Q: A tryptophan, with its broad aromatic ring, sits on a strand at the site in question. The target is a DUF4279 domain-containing protein from Microbacterium, and the design is an 86-residue minibinder.

Target: MEDESGGLPAEADDAETTVDVDVDAEDEDDDFGWVIVTLTVFAPVAIDKLSAFEWTGEAKDGVRSYGLGTIRIDEPDTDRRVHALDSAVSTLLDLLSDVPREVLFDEASFVRLFMTFGRGAQTLLPALIQKIAAVNATVWIDT

Starting binder: MGIEALIQLLDEFLKSGGRKTILILAVDPETNEAILIVQTYDEEEEIFYLYIYNSEGELIDVIEIDPEKEDLEAAKRKAAKEYRKQ

In silico complex, binder last:
Amino acid sequence: MEDESGGLPAEADDAETTVDVDVDAEDEDDDFGWVIVTLTVFAPVAIDKLSAFEWTGEAKDGVRSYGLGTIRIDEPDTDRRVHALDSAVSTLLDLLSDVPREVLFDEASFVRLFMTFGRGAQTLLPALIQKIAAVNATVWIDT
Amino acid sequence: MGIEALIQLLDEFLKSGGRKTILILAVDPETNEAILIVQTYDEEEEIFYLYIYNSEGELIDVIEIDPEKEDLEAAKRKAAKEYRKQ
């Protein structure tokens, strides 16, 4: 009997046989449909509300660094992945809600939203970009 | 507004694959004007280039950065803040 499966199943079901052994470390099927997003704040002054997120290394040139978190999304459906990214970014940006606007918008401050993408089509919603701009963040993408 | 053209340009860079570049999207929160910065590296000259596109997708500047003479990360942050105020 021929098996002609040439692509990913459209309805990926969870009914699968248990696999306990790593079959191939070079299997690239897991590189599809993921996004990783990280929020970092650099500021010229201490931000008390973010003290739990401050990196413990020495300040460089008087700049304090805050790692607000990293969220990984695994979603093979492109439309769901785009909306999951919007939700993840909103979650990270909510951590900035109590930071004074003058601190976020200071010329010496820098709010960085770093993103990397796996295989699969990806786009950024205009509404998401406006949320990012509202806290003076910039989007950095490593392709 | 022009941001849609810039997003399409961004999408084209993301689809191109195979090139190790850094993309920076910066939007001015007061004007909604946006820029896209594309960082490339010339391995032969060992120099970075920042290609700066406006919200209409037009190339408006190219900045050459010699990492032995300047701080690359600082130059990128400065460009993101200064050029988006167009």
């Amino acid at each position: 009997m021929e098996d002609e499966s040439g692509g990913l199943p459209a309805e990926a079901d969870d009914a699968e046989t248990t696999v306990d052994v790593d079959v191939d470390a070079e299997d690239e099927d897991d590189d599809f449909g993921w996004v990783i997003v990280t929020l970092t704040v650099f500021a010229p002054v201490a931000i008390d509300k973010l003290s739990a997120f401050e990196w413990t290394g020495e300040a460089k040139d008087g700049v304090r660094s805050y790692g607000l978190g990293t969220i990984r999304i695994d979603e093979p459906d492109t439309d769901r992945r785009v909306h999951a990214l919007d939700s993840a970014v909103s979650t990270l940006l909510d951590l900035l809600s109590d930071v004074p606007r003058e601190v976020l918008f200071d010329e010496a401050s820098f709010v960085r939203l770093f993103m990397t993408f796996g295989r699969g089509a990806q786009t950024l919603l205009p509404a998401l970009i406006q949320k990012i701009a509202a806290v003076n963040a910039t989007v950095w993408i490593d392709t | 507004m022009g941001i849609e053209a810039l997003i399409q340009l961004l999408d084209e860079f993301l689809k191109s694959g195979g090139r190790k570049t850094i993309l920076i999207l910066a939007v001015d929160p007061e004007t909604n004007e946006a820029i896209l910065i594309v960082q490339t590296y010339d391995e032969e000259e060992e120099i970075f280039y920042l290609y700066i596109y406006n919200s209409e997708g037009e190339l408006i500047d190219v900045i050459e950065i010699d990492p032995e003479k300047e701080d690359l990360e600082a130059a990128k942050r400065k460009a993101a803040k200064e050029y988006r105020k167009q």

How do they meet?

A: Every structure and outcome here is a computed prediction, with no assay behind it. The binder's first strand pairs with the target strand running from V139 to T143, which carries that tryptophan, W140. Binder residues I24, K76 and R77 surround its ring, while the binder's first helix lies against target I129 and I141.

Q: The first round swaps in D11F, K76R and R84A. Which bin does it fall in: stronger binder, weaker binder or no change?

A: Weaker, as predicted, so the start remains the incumbent, the best design so far. In the first helix, D11 grazes target Q122 and T123, whereas F11 finds no lasting partner. In the second, R76 still meets target W140, but A84 forfeits a hydrogen bond to target N136. The binder shifts and its L10 leaves target I141. No single swap can be blamed.

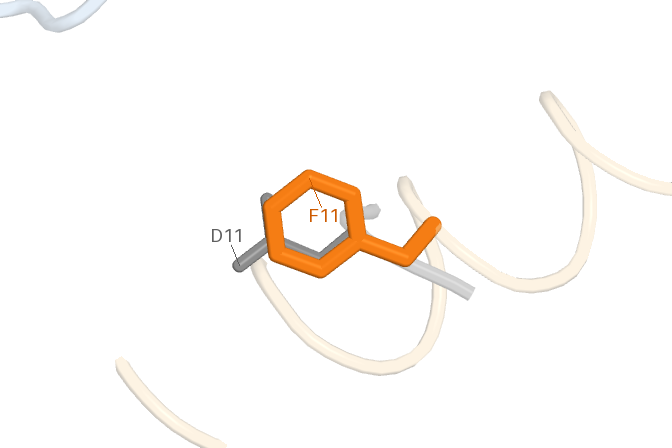
D11F, with the old binder overlaid on the new pose, the old side chain gray and the new orange; target residues, blue in close-ups, are too distant to appear. Throughout, dashed lines are the polar contacts of just the one model drawn; only those that persist from model to model count as bonds in the text.

Q: Do R19F, L23Q and R84S undermine what the incumbent does well?

A: Yes, predicted binding is far worse, and no reliable pose emerges. Loop residue R19 has no regular contact to lose, but L23 pairs its backbone with target I141, and R84 bonds to target N136. A polar glutamine may unsettle the strand pairing.

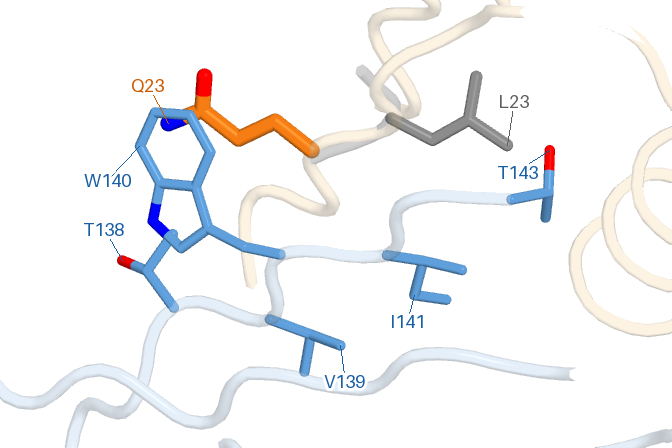
L23Q beside target V139, W140, I141 and T143.

Q: Is D11L alone better, worse or the same?

A: Worse, by prediction. Leucine trades aspartate's light touch on target Q122 and T123 for packing against target I141. That the new hydrophobic contact doesn't pay suggests this position prefers a polar side chain.

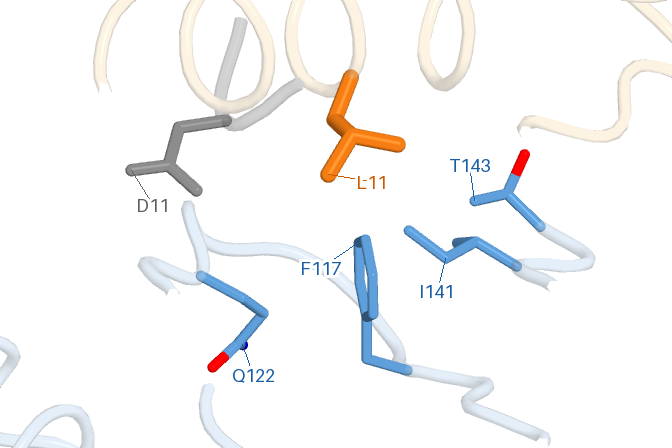
D11L near target F117, Q122, I141 and T143, with the old binder overlaid on the new pose.

Q: Where does R19K belong: stronger, weaker or unchanged?

A: Unchanged in the model, so it isn't kept. Both side chains are positive, and neither settles on the target from this loop.

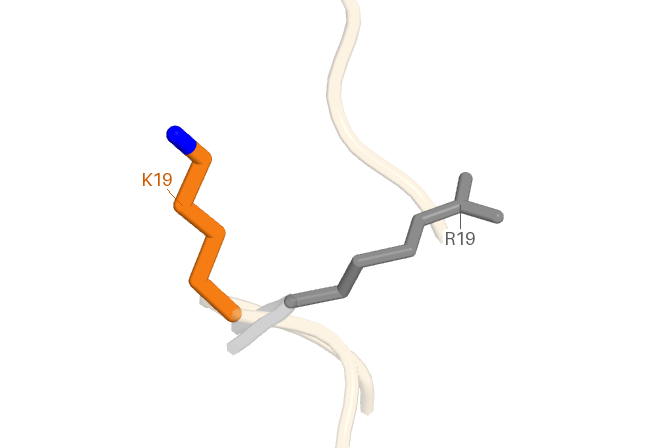
R19K, with no target residue near enough to draw.

Q: Do I7F, K76N and R84F undercut the incumbent?

A: Yes, by a large predicted margin. F7 keeps target I129 and adds L124, N76 stays on target W140, and binder E73 gains a salt bridge to target R112. However, binder I3 leaves target I129, and F84 cannot make arginine's bond to target N136. Those losses may outweigh the gains.

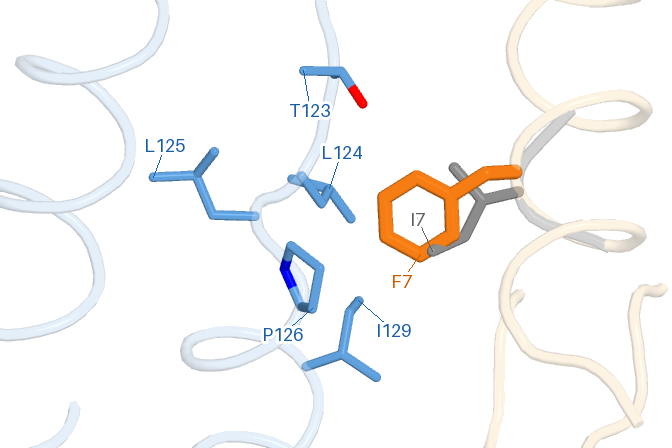
I7F beside target L124, P126 and I129.

Q: How does I22L compare: better, worse or the same?

A: Better in the prediction, and it becomes the incumbent. On the first strand, isoleucine rests against target D142, while leucine also reaches W140. Branching farther from the backbone probably brings its methyl groups to the ring. Binder K81 also gains packing on target F110.

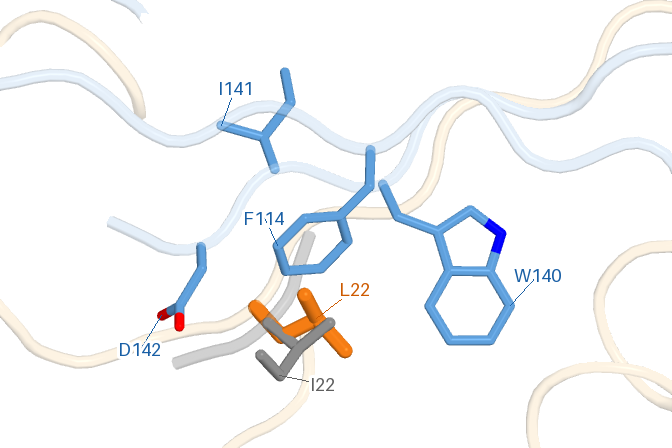
I22L with target F114, W140, I141 and D142.

Q: Sort I7L, L14I and R19K together: stronger, weaker or no change?

A: Predicted stronger, and all three carry forward. In the first helix, position 7 still meets target I129 and position 14 still meets target F117. K19 now brushes target T143, while binder T21 loses a hydrogen bond to it. These small changes don't explain the gain.

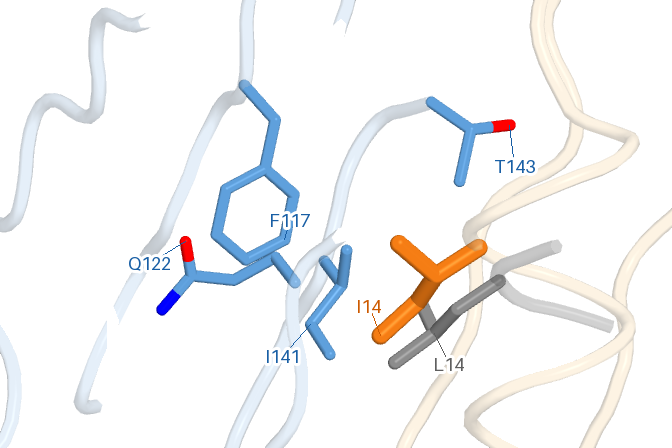
L14I with target F117, Q122, I141 and T143.

Q: Do I24T, L25A and R77P undermine the new incumbent?

A: Yes, modelled binding is far worse, in a different pose. T24 abandons target W140 to bond with T123. A25 moves its backbone pairing from target V139 to Q122 and leans on F117. P77 loses arginine's packing on target F42, F110 and W140. Stripping cover from the tryptophan and putting proline in a helix are both plausible causes.

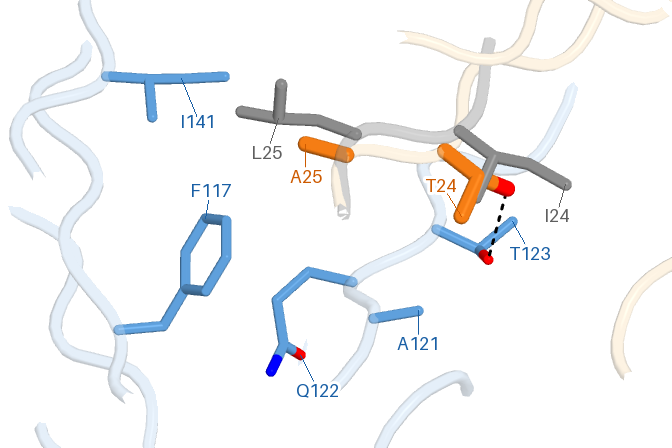
L25A and I24T near target F117, Q122 and T123, with the old binder overlaid on the new pose.

Q: Is a round of F13L, K19M and N32Q better, worse or the same?

A: About the same, as computed, so the incumbent stays. Positions 13 and 19 give up glancing contact with target T143. On the second strand, Q32 skims target A133 as well as Q130, and elsewhere binder V27 gains target I129. The swapped positions look peripheral.

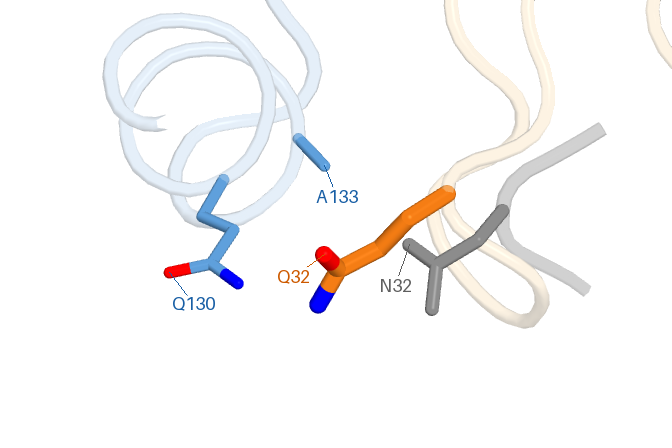
N32Q beside target Q130 and A133.

Q: Which bin takes G18N, T21Q and P29V?

A: No predicted change, and none of these loop swaps is kept. N18 gains a backbone hydrogen bond to target T143, while Q21 loses threonine's backbone bonds there. V29 keeps target F105 and adds A133. The gains and losses may cancel.

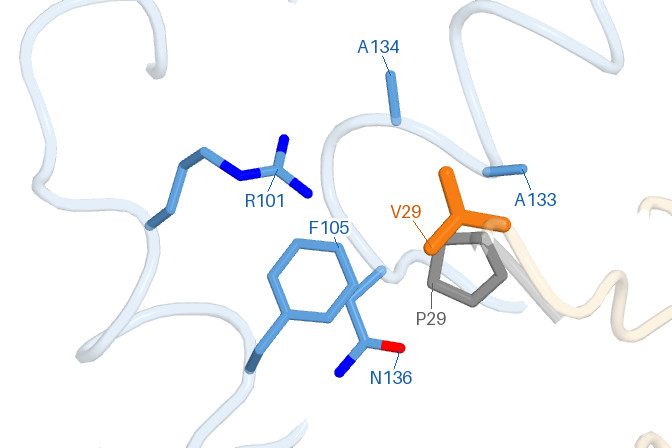
P29V near target F105, A133 and N136.

Q: Do I14L, L22I and E33D erode the incumbent's strengths?

A: Yes, binding is expected to weaken. L14 moves from target F117 to I141, and I22 lets go of target W140. Position 33, on the second strand, has no steady partner either way. The decline fits the earlier gain from I22L, though this round doesn't isolate its reversal.

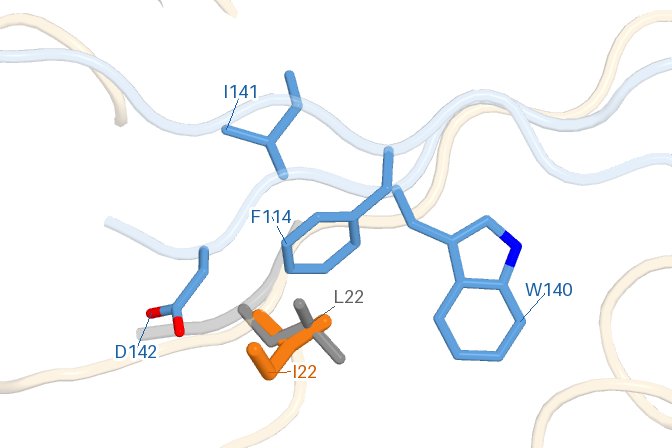
L22I with target F114, W140, I141 and D142.

Q: Is E73D better, worse or the same?

A: Much the same in the model, so it is set aside. Either acid only grazes target W140 from the second helix. Binder I14 loses its packing on target F117 at no evident cost.

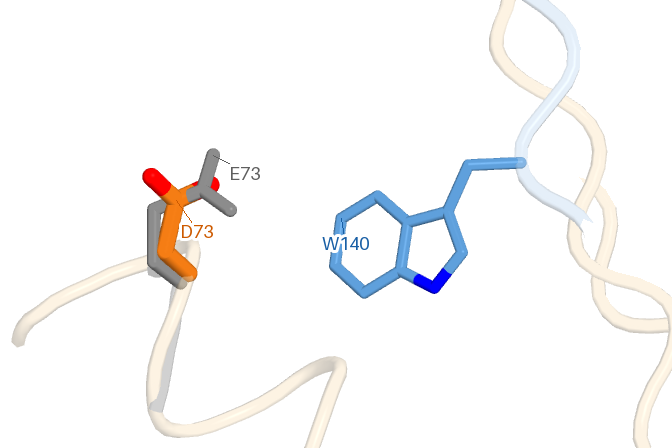
E73D beside target W140.

Q: Stronger, weaker or no change for F13T, R77Y and R84S?

A: Predicted weaker. Y77 keeps target F110 and W140, drops target F42, and replaces a like-charge approach to target R112 with a hydrogen bond. That looks reasonable, but S84 loses the bond to target N136, T13 loses a faint contact with target T143, and binder L23 stops packing there. The tyrosine's own effect can't be separated.

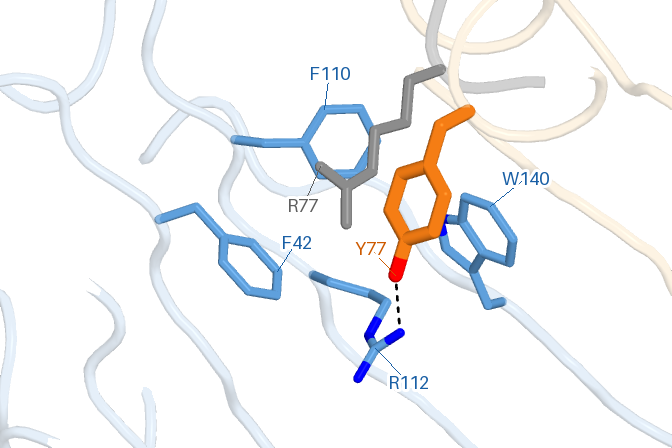
R77Y among target F42, F110, R112 and W140.

Q: Do G18T, L23V and I24H undermine the incumbent?

A: Yes, severely, by prediction, and the binder can't be placed with confidence. In the incumbent, G18 only brushes target T143, but L23 pairs with target I141 and I24 covers target W140. The neighbouring strand swaps are therefore the likelier cause.

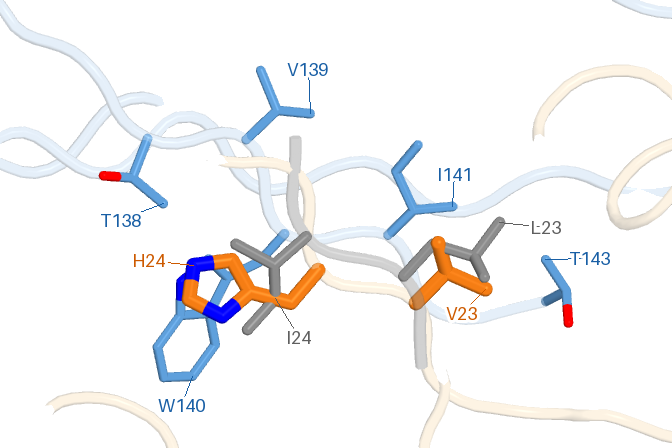
L23V and I24H by target V139, W140, I141 and T143.

Q: Do L7S, G18S and L23Y come out better, worse or the same?

A: Worse, as modelled. S7 exchanges packing on target I129 for a hydrogen bond to the backbone of target L124. S18 changes little, and Y23 keeps the strand pairing while adding packing on target I141. Binder I3 and E4 gain target I129 and P126 respectively. Losing hydrophobic bulk at position 7 may cost more than all this returns.

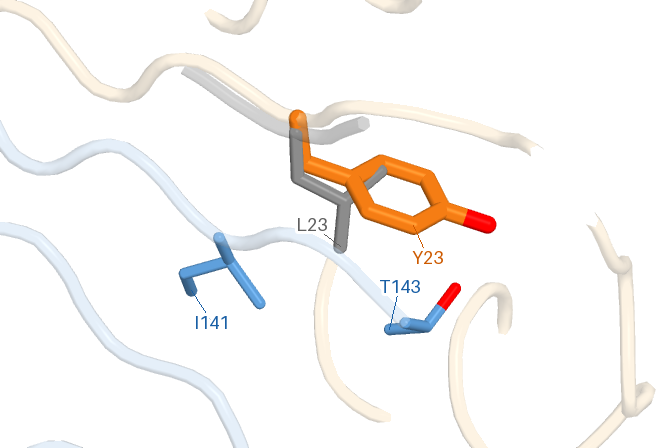
L23Y beside target I141 and T143.

Q: How do I14L, G18M and K85H sort: stronger, weaker or unchanged?

A: Essentially unchanged in the prediction, so the incumbent stands. L14 slips off target F117, and H85 drops a slight contact with target E107. Perhaps in compensation, the M18 backbone bonds to target T143 and binder V27 meets target I129.

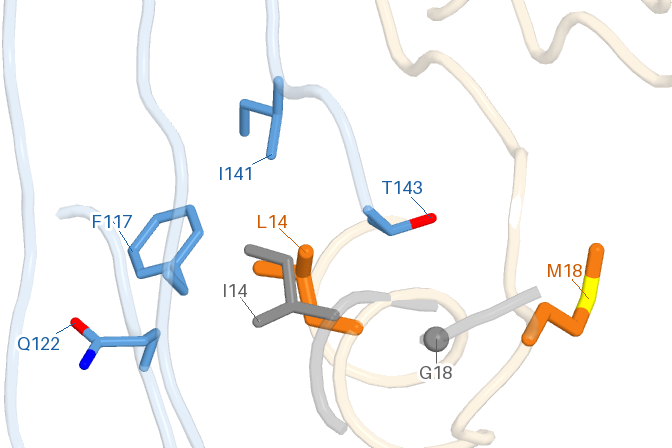
I14L and G18M with target F117, Q122, I141 and T143.

Q: Do D11N, E73D and A80S undercut what the incumbent does well?

A: No, they are predicted to build on it, and all three are kept. Where D11 only brushes target T123, the neutral amide of N11 packs and hydrogen-bonds there. D73 now rests on target W140, while S80, like alanine, hardly reaches target T138. Binder I3 and V27 gain target I129, and the G18 backbone bonds to target T143, though K81 leaves target F110. N11 is a plausible contributor, since E73D alone is neutral, but it isn't isolated.

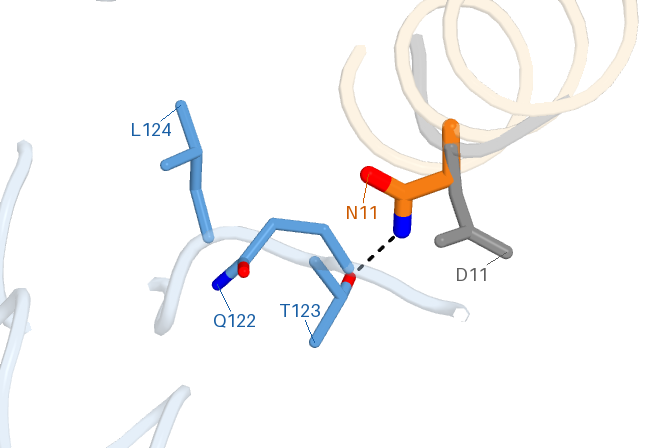
D11N beside target Q122, T123 and L124.

Q: Which design is best overall?

A: That last one, carrying I7L, D11N, L14I, R19K, I22L, E73D and A80S. Its predicted binding is far better than the start's, and its interface is modelled with confidence.

Final binder: MGIEALLQLLNEFIKSGGKKTLLILAVDPETNEAILIVQTYDEEEEIFYLYIYNSEGELIDVIEIDPEKEDLDAAKRKASKEYRKQ

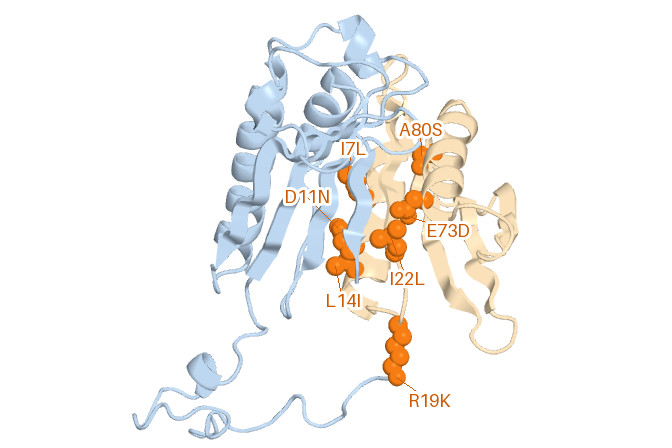
The final complex, with the target pale blue, the binder pale orange and the side chains that differ from the start as orange spheres.

Q: What does this target want from a binder?

A: The predictions favor a hydrophobic strand at binder positions 22 to 25, paired with target V139 and I141. L22 and I24 cover target W140, helped by D73 and K76, and leucine at 22 is the only gain traced to a single swap. Along the first helix, they favor aliphatic side chains at 3, 7 and 10 against target I129, L124 and I141, with a polar residue at 11 facing target T123. On the second helix, long basic side chains suit: R77 lies on target F110, K81 bonds to a target loop's backbone, and R84 reaches target N136.

They disfavor a hydrophobic residue at 11. Every round that replaces L23, I24, R77 or R84, or puts serine or phenylalanine at 7, also fares worse, though always alongside other swaps. Loop positions 18, 19 and 29 appear more forgiving.